# Substitutions in a nanobody designed against a bacterial DUF3892 protein

The surface covered by this nanobody (VHH) comprised a helical stretch of a bacterial DUF3892 domain-containing protein, together with neighbouring strands and loops. It presented a mixture of hydrophobic and charged side chains. All structures and binding effects described here were computed, not measured, and may be mistaken.

Target sequence: MTEIEITGIRKDNGNHENPFEAISHYRWVQHGTDNGGISPRLKVVGWLDDGVKAYVERVRPRAYCYVNTSRNGTRFLQTEADATEQNNLLKLPEV

Starting nanobody sequence: QVQLVESGGGLVQAGGSLRLSCAASGRISSSDLMGWFRQAPGKEREFVAVVSLSGGSTDYAHSVKGRFTISRDNAKNTVYLQMNSLKPEDTAVYYCAVDLISRLSSQWDYWGQGTQVTVSS

Co-folded model of the target and the binder:
Amino acid sequence: MTEIEITGIRKDNGNHENPFEAISHYRWVQHGTDNGGISPRLKVVGWLDDGVKAYVERVRPRAYCYVNTSRNGTRFLQTEADATEQNNLLKLPEV
Amino acid sequence: QVQLVESGGGLVQAGGSLRLSCAASGRISSSDLMGWFRQAPGKEREFVAVVSLSGGSTDYAHSVKGRFTISRDNAKNTVYLQMNSLKPEDTAVYYCAVDLISRLSSQWDYWGQGTQVTVSS
Repeated sequence: MTEIEITGIRKDNGNHENPFEAISHYRWVQHGTDNGGISPRLKVVGWLDDGVKAYVERVRPRAYCYVNTSRNGTRFLQTEADATEQNNLLKLPEV
Repeated sequence: QVQLVESGGGLVQAGGSLRLSCAASGRISSSDLMGWFRQAPGKEREFVAVVSLSGGSTDYAHSVKGRFTISRDNAKNTVYLQMNSLKPEDTAVYYCAVDLISRLSSQWDYWGQGTQVTVSS
């Protein structure tokens, strides 16, 4: 099972009605390895579509991500609805 | 293996338009990505735009959103970058790239040699 931790976000400096659309890139690390980096949103979305599990763990317990779609058709990662706000992707350090 | 051939670069005045093309040969699946990056002298290479095979999933750097449009011709395995309202800061070598989604990597898998775009004031 391939899992990645989302550890940071890069914003596009735009004005967005949906703040998740402002995230242009995610910083990630593959669980249990040195493999990681900063990748464009659509690339990371593609990994989740292929069955990669992604999570945020600013605090325990980790919050798993799913792919959501804005009304503009933009696909993005979001943590589960019942996850603590501390594990919201928008709370991650900016990179 | 995938080989990428870029074309369409050149010299244009500010406010003008150019259309870049990138023809891919080799096997690319519907989940793979094609995109454009650029590198100005003395700067790091930066993301510009990306499209999936579906043609409905695109993303852009904020600095080009509304001015640049990425599109794909699935029959020709070709991606285009329509660049409008060009500015001097768009001057760069533009690179086409392919990412095989099946690989978990921060790097893109194949790159073209680049095409120069120069925007004069």

Residues were numbered sequentially along each chain, not by an antibody scheme. Each mutant was made from, and compared with, the baseline: the best design up to that point, initially the starting nanobody. Substituted residues always belong to the binder.

## 1. S105→G

S105, in CDR3, made a backbone hydrogen bond to target K43. When introduced into this binder, S105→G was predicted to impair binding severely, and it was discarded. No reliable pose emerged. Glycine can make the same backbone bond, so its extra flexibility may instead have unsettled the loop.

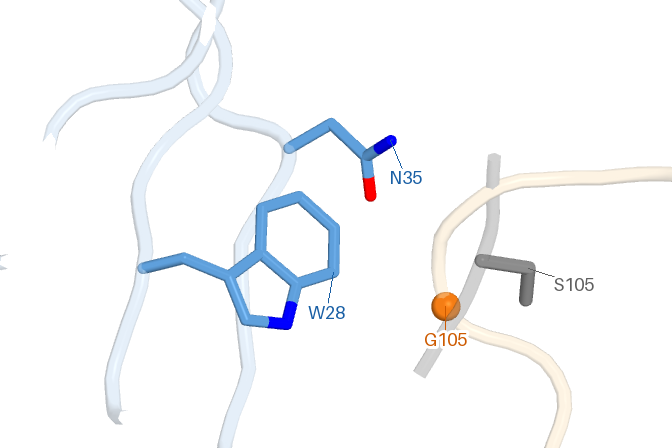
S105→G near target W28 and N35, with the old side chain gray, the new one orange and target residues blue. These views use one predicted model apiece and draw its polar contacts as dashes; the discussion ignores those that don't recur across predictions.

## 2. I101→A/Q107→E

In CDR3, I101 lay against target G46 and W47, while Q107 made a backbone hydrogen bond to target K43. Predicted affinity was essentially flat, and the baseline stood. A101 only grazed target W47 and D50, and E107 kept the backbone bond. Binder K65 gained a salt bridge to target D12, while binder H62 and S106 lost contact with target G14 and G37, respectively. Gains and losses may have cancelled.

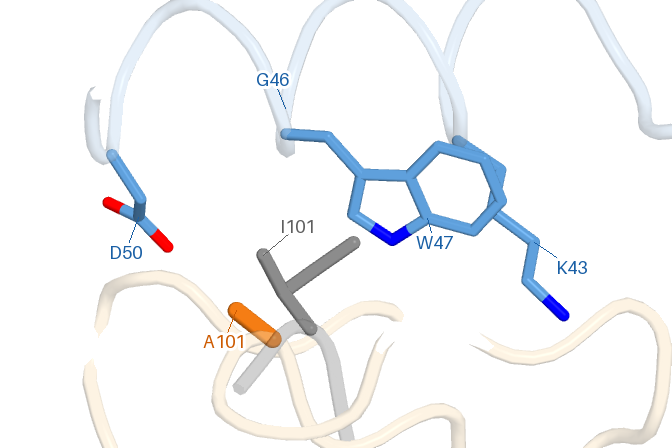
I101→A with target K43, G46, W47 and D50.

## 3. L33→G

L33, in CDR1, rested against target K43. Making L33→G lowered predicted binding, and the mutant was set aside. Its placement on the target was uncertain. Leucine can cover the aliphatic stem of a lysine, and removing the side chain probably took away that support.

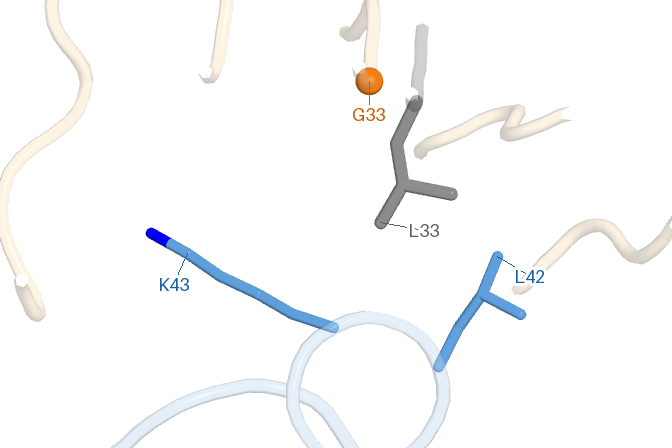
L33→G with target L42 and K43.

## 4. R103→S/L104→R

In CDR3, R103 only brushed target W47, whereas L104 nestled among target I4, W28, Q30 and W47 and made a backbone hydrogen bond to N35. With R103→S/L104→R, the binder was expected to bind far less tightly, and neither substitution was kept. The complex could not be modelled with confidence. A charged arginine would suit this largely hydrophobic pocket poorly, although its effect was not separated from that of R103→S.

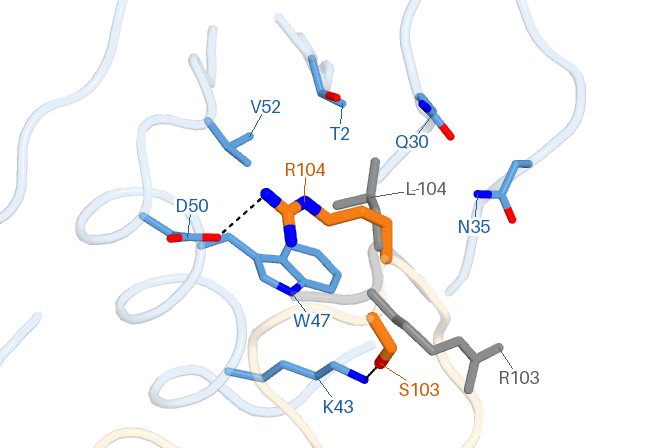
R103→S/L104→R with target residues including Q30, N35 and W47.

## 5. W108→Y

W108, in CDR3, made only marginal contact with target P40 and K43. In the W108→Y mutant, the modelled interaction was strongly disfavoured, so tryptophan stayed. No dependable pose was found. The slight original contacts did not explain so large an effect; the bigger indole ring may have braced CDR3 itself.

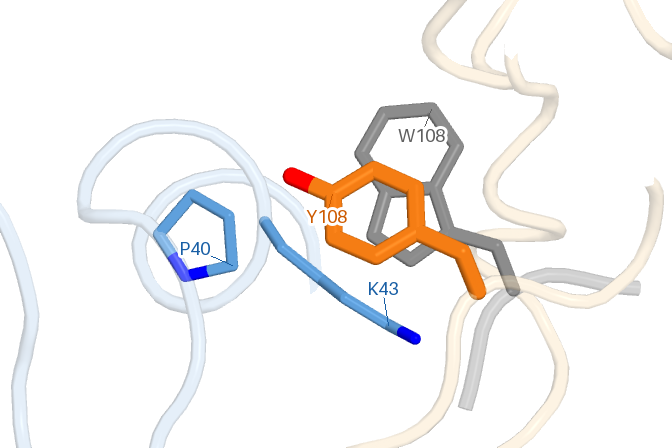
W108→Y with target P40 and K43.

## 6. S106→Q/W108→E

S106, in CDR3, sat against target G37, and W108 skimmed target P40 and K43. Introduced together, S106→Q/W108→E impaired predicted binding and were dropped. The binding mode was left unresolved. Glutamine may have crowded the target strand, or glutamate may have failed to replace the aromatic ring; this mutant could not distinguish the two.

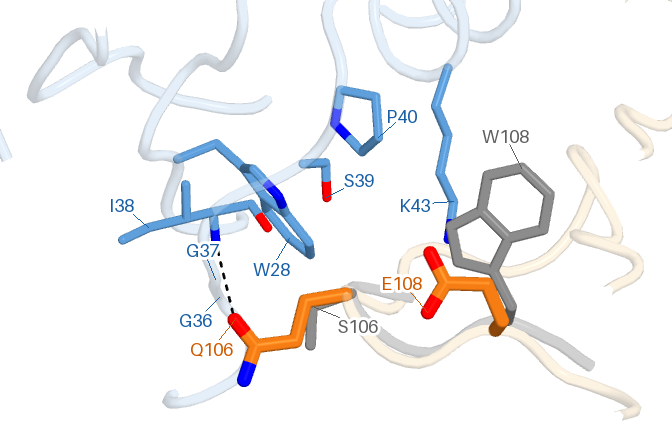
S106→Q/W108→E with target G37, P40, K43 and nearby residues.

## 7. S106→L

The serine beside target G37 was next replaced on its own. Computed affinity fell with S106→L, and the baseline was unchanged. Again there was no trustworthy pose. Contact with a glycine implies a close approach to the target backbone, which plausibly left little room for either leucine or glutamine.

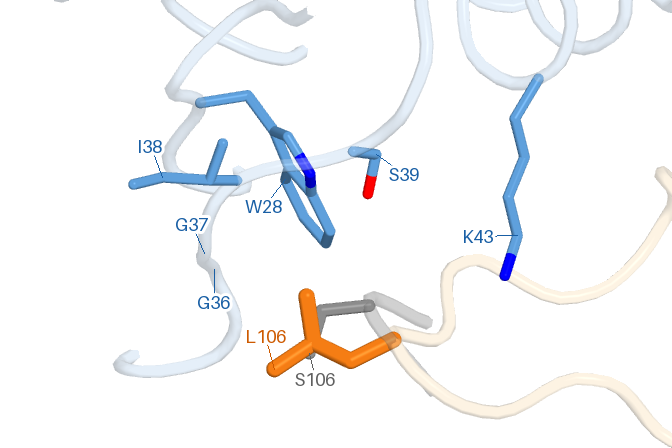
S106→L with target W28, G36 to S39, and K43.

## 8. L33→A

This substitution shortened the CDR1 leucine lying against target K43 to a methyl group. Making L33→A sharply reduced predicted binding, and leucine was retained. The mutant lacked a convincing pose. Like glycine, alanine was probably too short to cover the lysine stem, though the contacts did not explain why it fared worse.

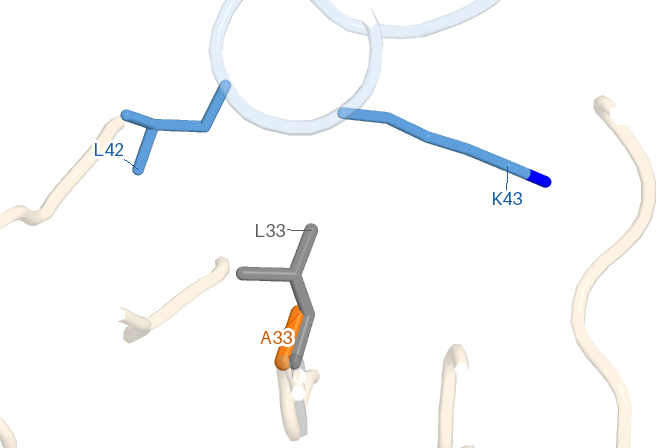
L33→A, laid onto the earlier design's pose, with target L42 and K43.

## 9. V50→F

V50, in CDR2, made hydrophobic contact with target L42. With V50→F, the binder was expected to bind less tightly, and the substitution was not adopted. No pose could be assigned reliably. Phenylalanine preserved the hydrophobic character, but its rigid ring may have been too bulky for the space.

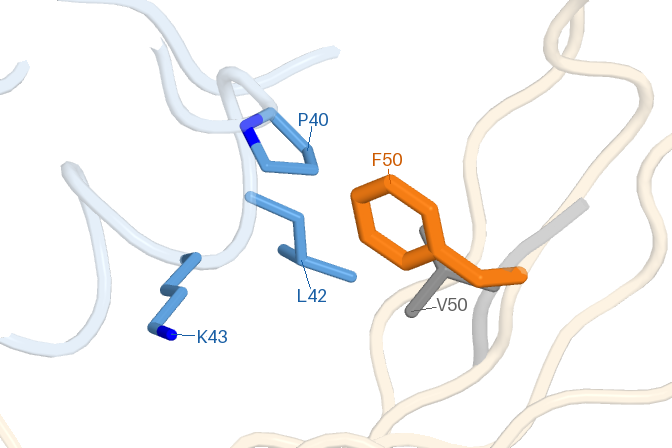
V50→F with target P40, L42 and K43.

## 10. S31→K/S102→G

S31, in CDR1, had no persistent target contact, and S102, in CDR3, lightly touched target D50. In the S31→K/S102→G mutant, the modelled interaction was favoured, and this design became the baseline. K31 lay against target D50 and formed a salt bridge with it, while G102 remained peripheral. Binder W108 also settled against target K43. The new charge pair was the likeliest cause, but neither substitution was tested alone.

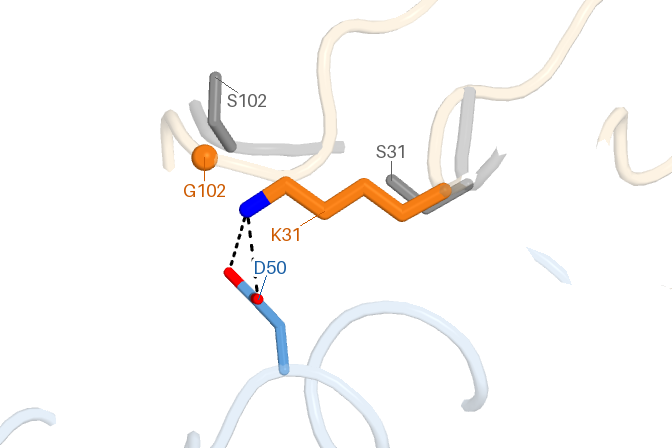
S31→K/S102→G with target D50.

## 11. D59→Q

D59, in CDR2, formed a salt bridge with target R41. When introduced into the baseline, D59→Q greatly improved predicted binding and was carried forward. Q59 rested against R41 and hydrogen-bonded to the backbone of target S24, R41 and L42, although binder W108 lost its closer contact with K43. Glutamine reaches farther than aspartate, and its amide both donates and accepts hydrogen bonds. These backbone bonds apparently outweighed the lost salt bridge.

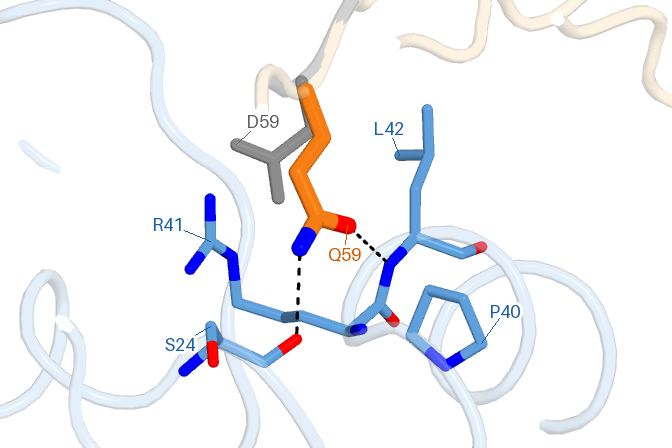
D59→Q with target S24, P40, R41 and L42.

## 12. D99→W

D99, in CDR3, contacted target K43 and formed a salt bridge with it. Predicted affinity declined with D99→W, so aspartate was kept. W99 lay against target P40 and K43, and binder S106 gained contact with target G37. The added packing seemingly did not compensate for depriving the lysine of its acidic partner.

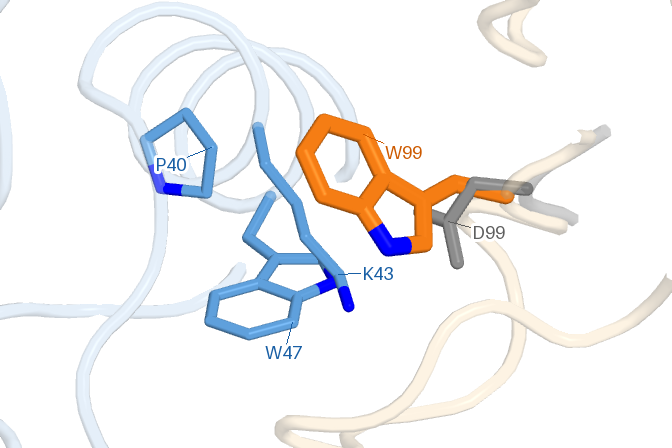
D99→W with target P40, K43 and W47.

## 13. L33→R/V50→S

Binder L33 and V50 touched the adjacent target residues K43 and L42, respectively. Making L33→R/V50→S lowered predicted binding substantially, and both were rejected.

The pose shifted. R33 met target G46 and formed a salt bridge with target D50, while binder K31 lost its own bridge to that residue. S50 had no stable contact. Binder F47 moved from target P40 to L42, and binder S57 hydrogen-bonded to target D49. The new polar contacts probably could not replace the hydrophobic fit, though the effects of the two substitutions were not separated.

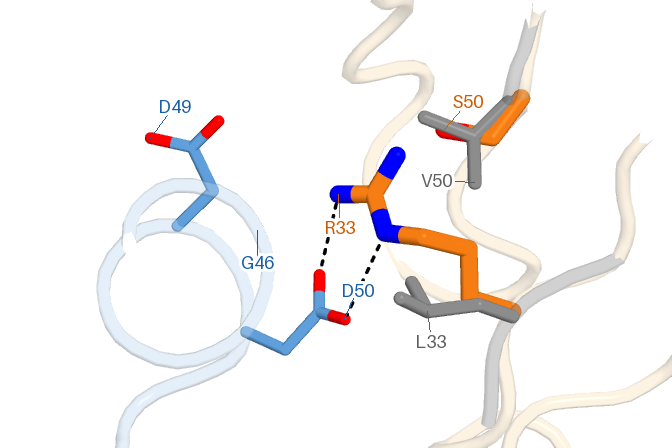
L33→R/V50→S, with the old binder laid onto the new pose, beside target G46, D49 and D50.

## 14. V50→I

Here the CDR2 valine against target L42 was lengthened by one carbon. With V50→I, the binder was expected to bind more tightly, and the mutant became the baseline. I50 reached target P40 as well as L42. Binder L33 gained contact with L42, while binder F47 lost contact with P40. Isoleucine probably filled spare room while keeping valine's β-branched shape and avoiding phenylalanine's bulk.

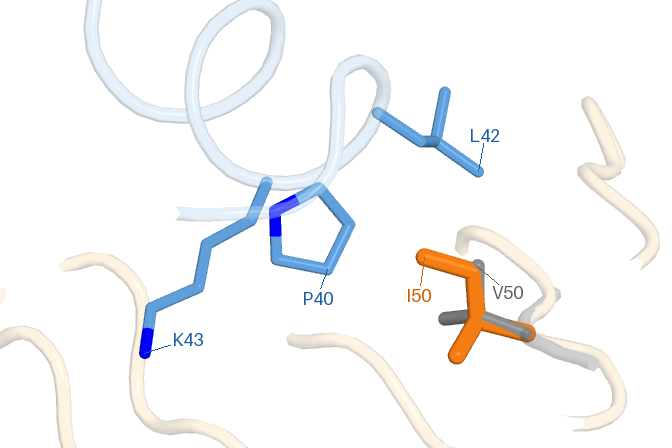
V50→I with target P40, L42 and K43.

## 15. L104→M

L104, in CDR3, occupied the pocket lined by target I4, W28, Q30 and W47. In the L104→M mutant, the modelled interaction was largely unaffected, and leucine remained. M104 kept the backbone bond to target N35 and traded contact with W28 for T2 and V52. Binder K65 formed a salt bridge with target D12, and binder S106 hydrogen-bonded to the backbone of target G36. The pocket appeared to accept either hydrophobic side chain.

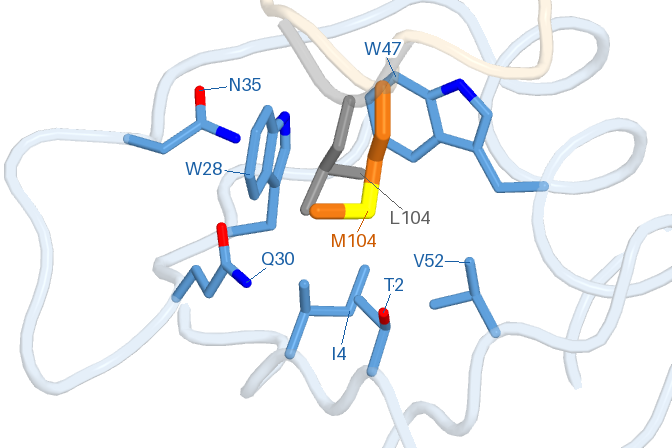
L104→M with target T2, I4, W28, Q30, N35, W47 and V52.

## 16. W108→Y

This substitution was repeated in the current baseline, where W108 only grazed target K43. When introduced here, W108→Y was again predicted to impair binding severely, and it was discarded. Y108 lightly touched target P40 and K43, and binder S106 gained contact with target G37. Such small differences did not account for the loss, consistent with a structural role for the tryptophan.

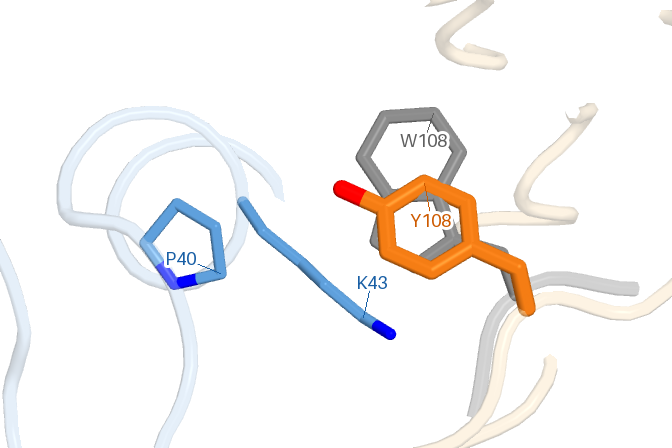
W108→Y with target P40 and K43.

## 17. I50→L/S105→D

Binder I50 lay against target P40 and L42, and S105 made its backbone bond to target K43. Computed affinity dropped with I50→L/S105→D, and the baseline stood. Both new residues preserved those contacts, and binder R103 and S106 added backbone hydrogen bonds to target W47 and K43, respectively. The contacts therefore did not explain the decline. Leucine's different branching or aspartate's charge may have been responsible.

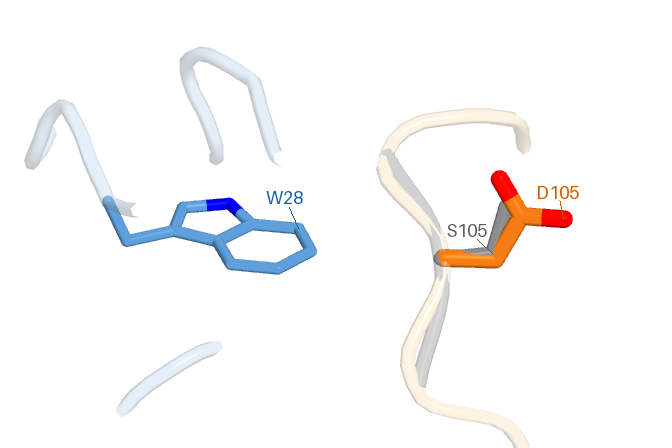
S105→D near target W28.

## The final design

The best design was mutant 14, carrying S31→K/V50→I/D59→Q/S102→G. Its interface was modelled with confidence, and its predicted binding was far better than that of the starting nanobody.

Final nanobody sequence: QVQLVESGGGLVQAGGSLRLSCAASGRISSKDLMGWFRQAPGKEREFVAIVSLSGGSTQYAHSVKGRFTISRDNAKNTVYLQMNSLKPEDTAVYYCAVDLIGRLSSQWDYWGQGTQVTVSS

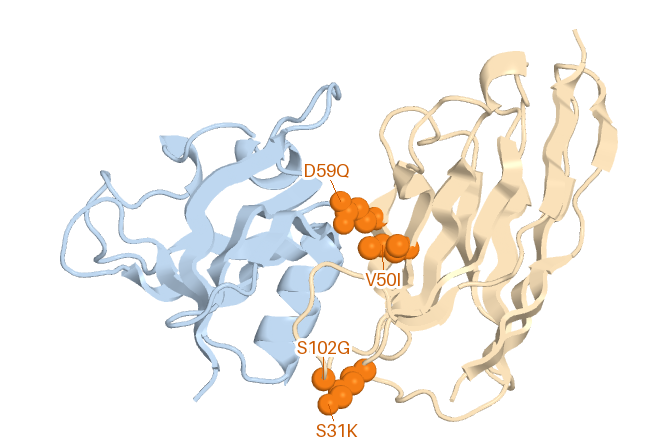
The whole final complex, with the target pale blue, the binder pale orange and side chains that differ from the start as orange spheres.

## What the predictions favoured

The interface centred on the target helix. Around target P40, L42 and K43, the predictions favoured medium-sized aliphatic side chains: leucine at binder position 33 and isoleucine at 50. Charge pairing was favoured with aspartate at 99, facing target K43, and probably with lysine at 31, facing target D50, although that lysine arrived together with G102. Near target R41, a glutamine at 59 that bonded to the backbone was much preferred to a salt-bridging aspartate.

In CDR3, the pocket beside target W47 suited leucine or methionine at 104. The predictions also favoured keeping serine at 105 and 106, and tryptophan at 108 despite its slight contact. Positions 101 and 107 tolerated alanine and glutamate together.

The changes to avoid, on these predictions, were shortening residue 33, placing a bulky ring at 50 or 99, putting glycine at 105, enlarging residue 106 and replacing W108. Paired substitutions that put arginine at the hydrophobic positions 33 or 104 were also strongly disfavoured.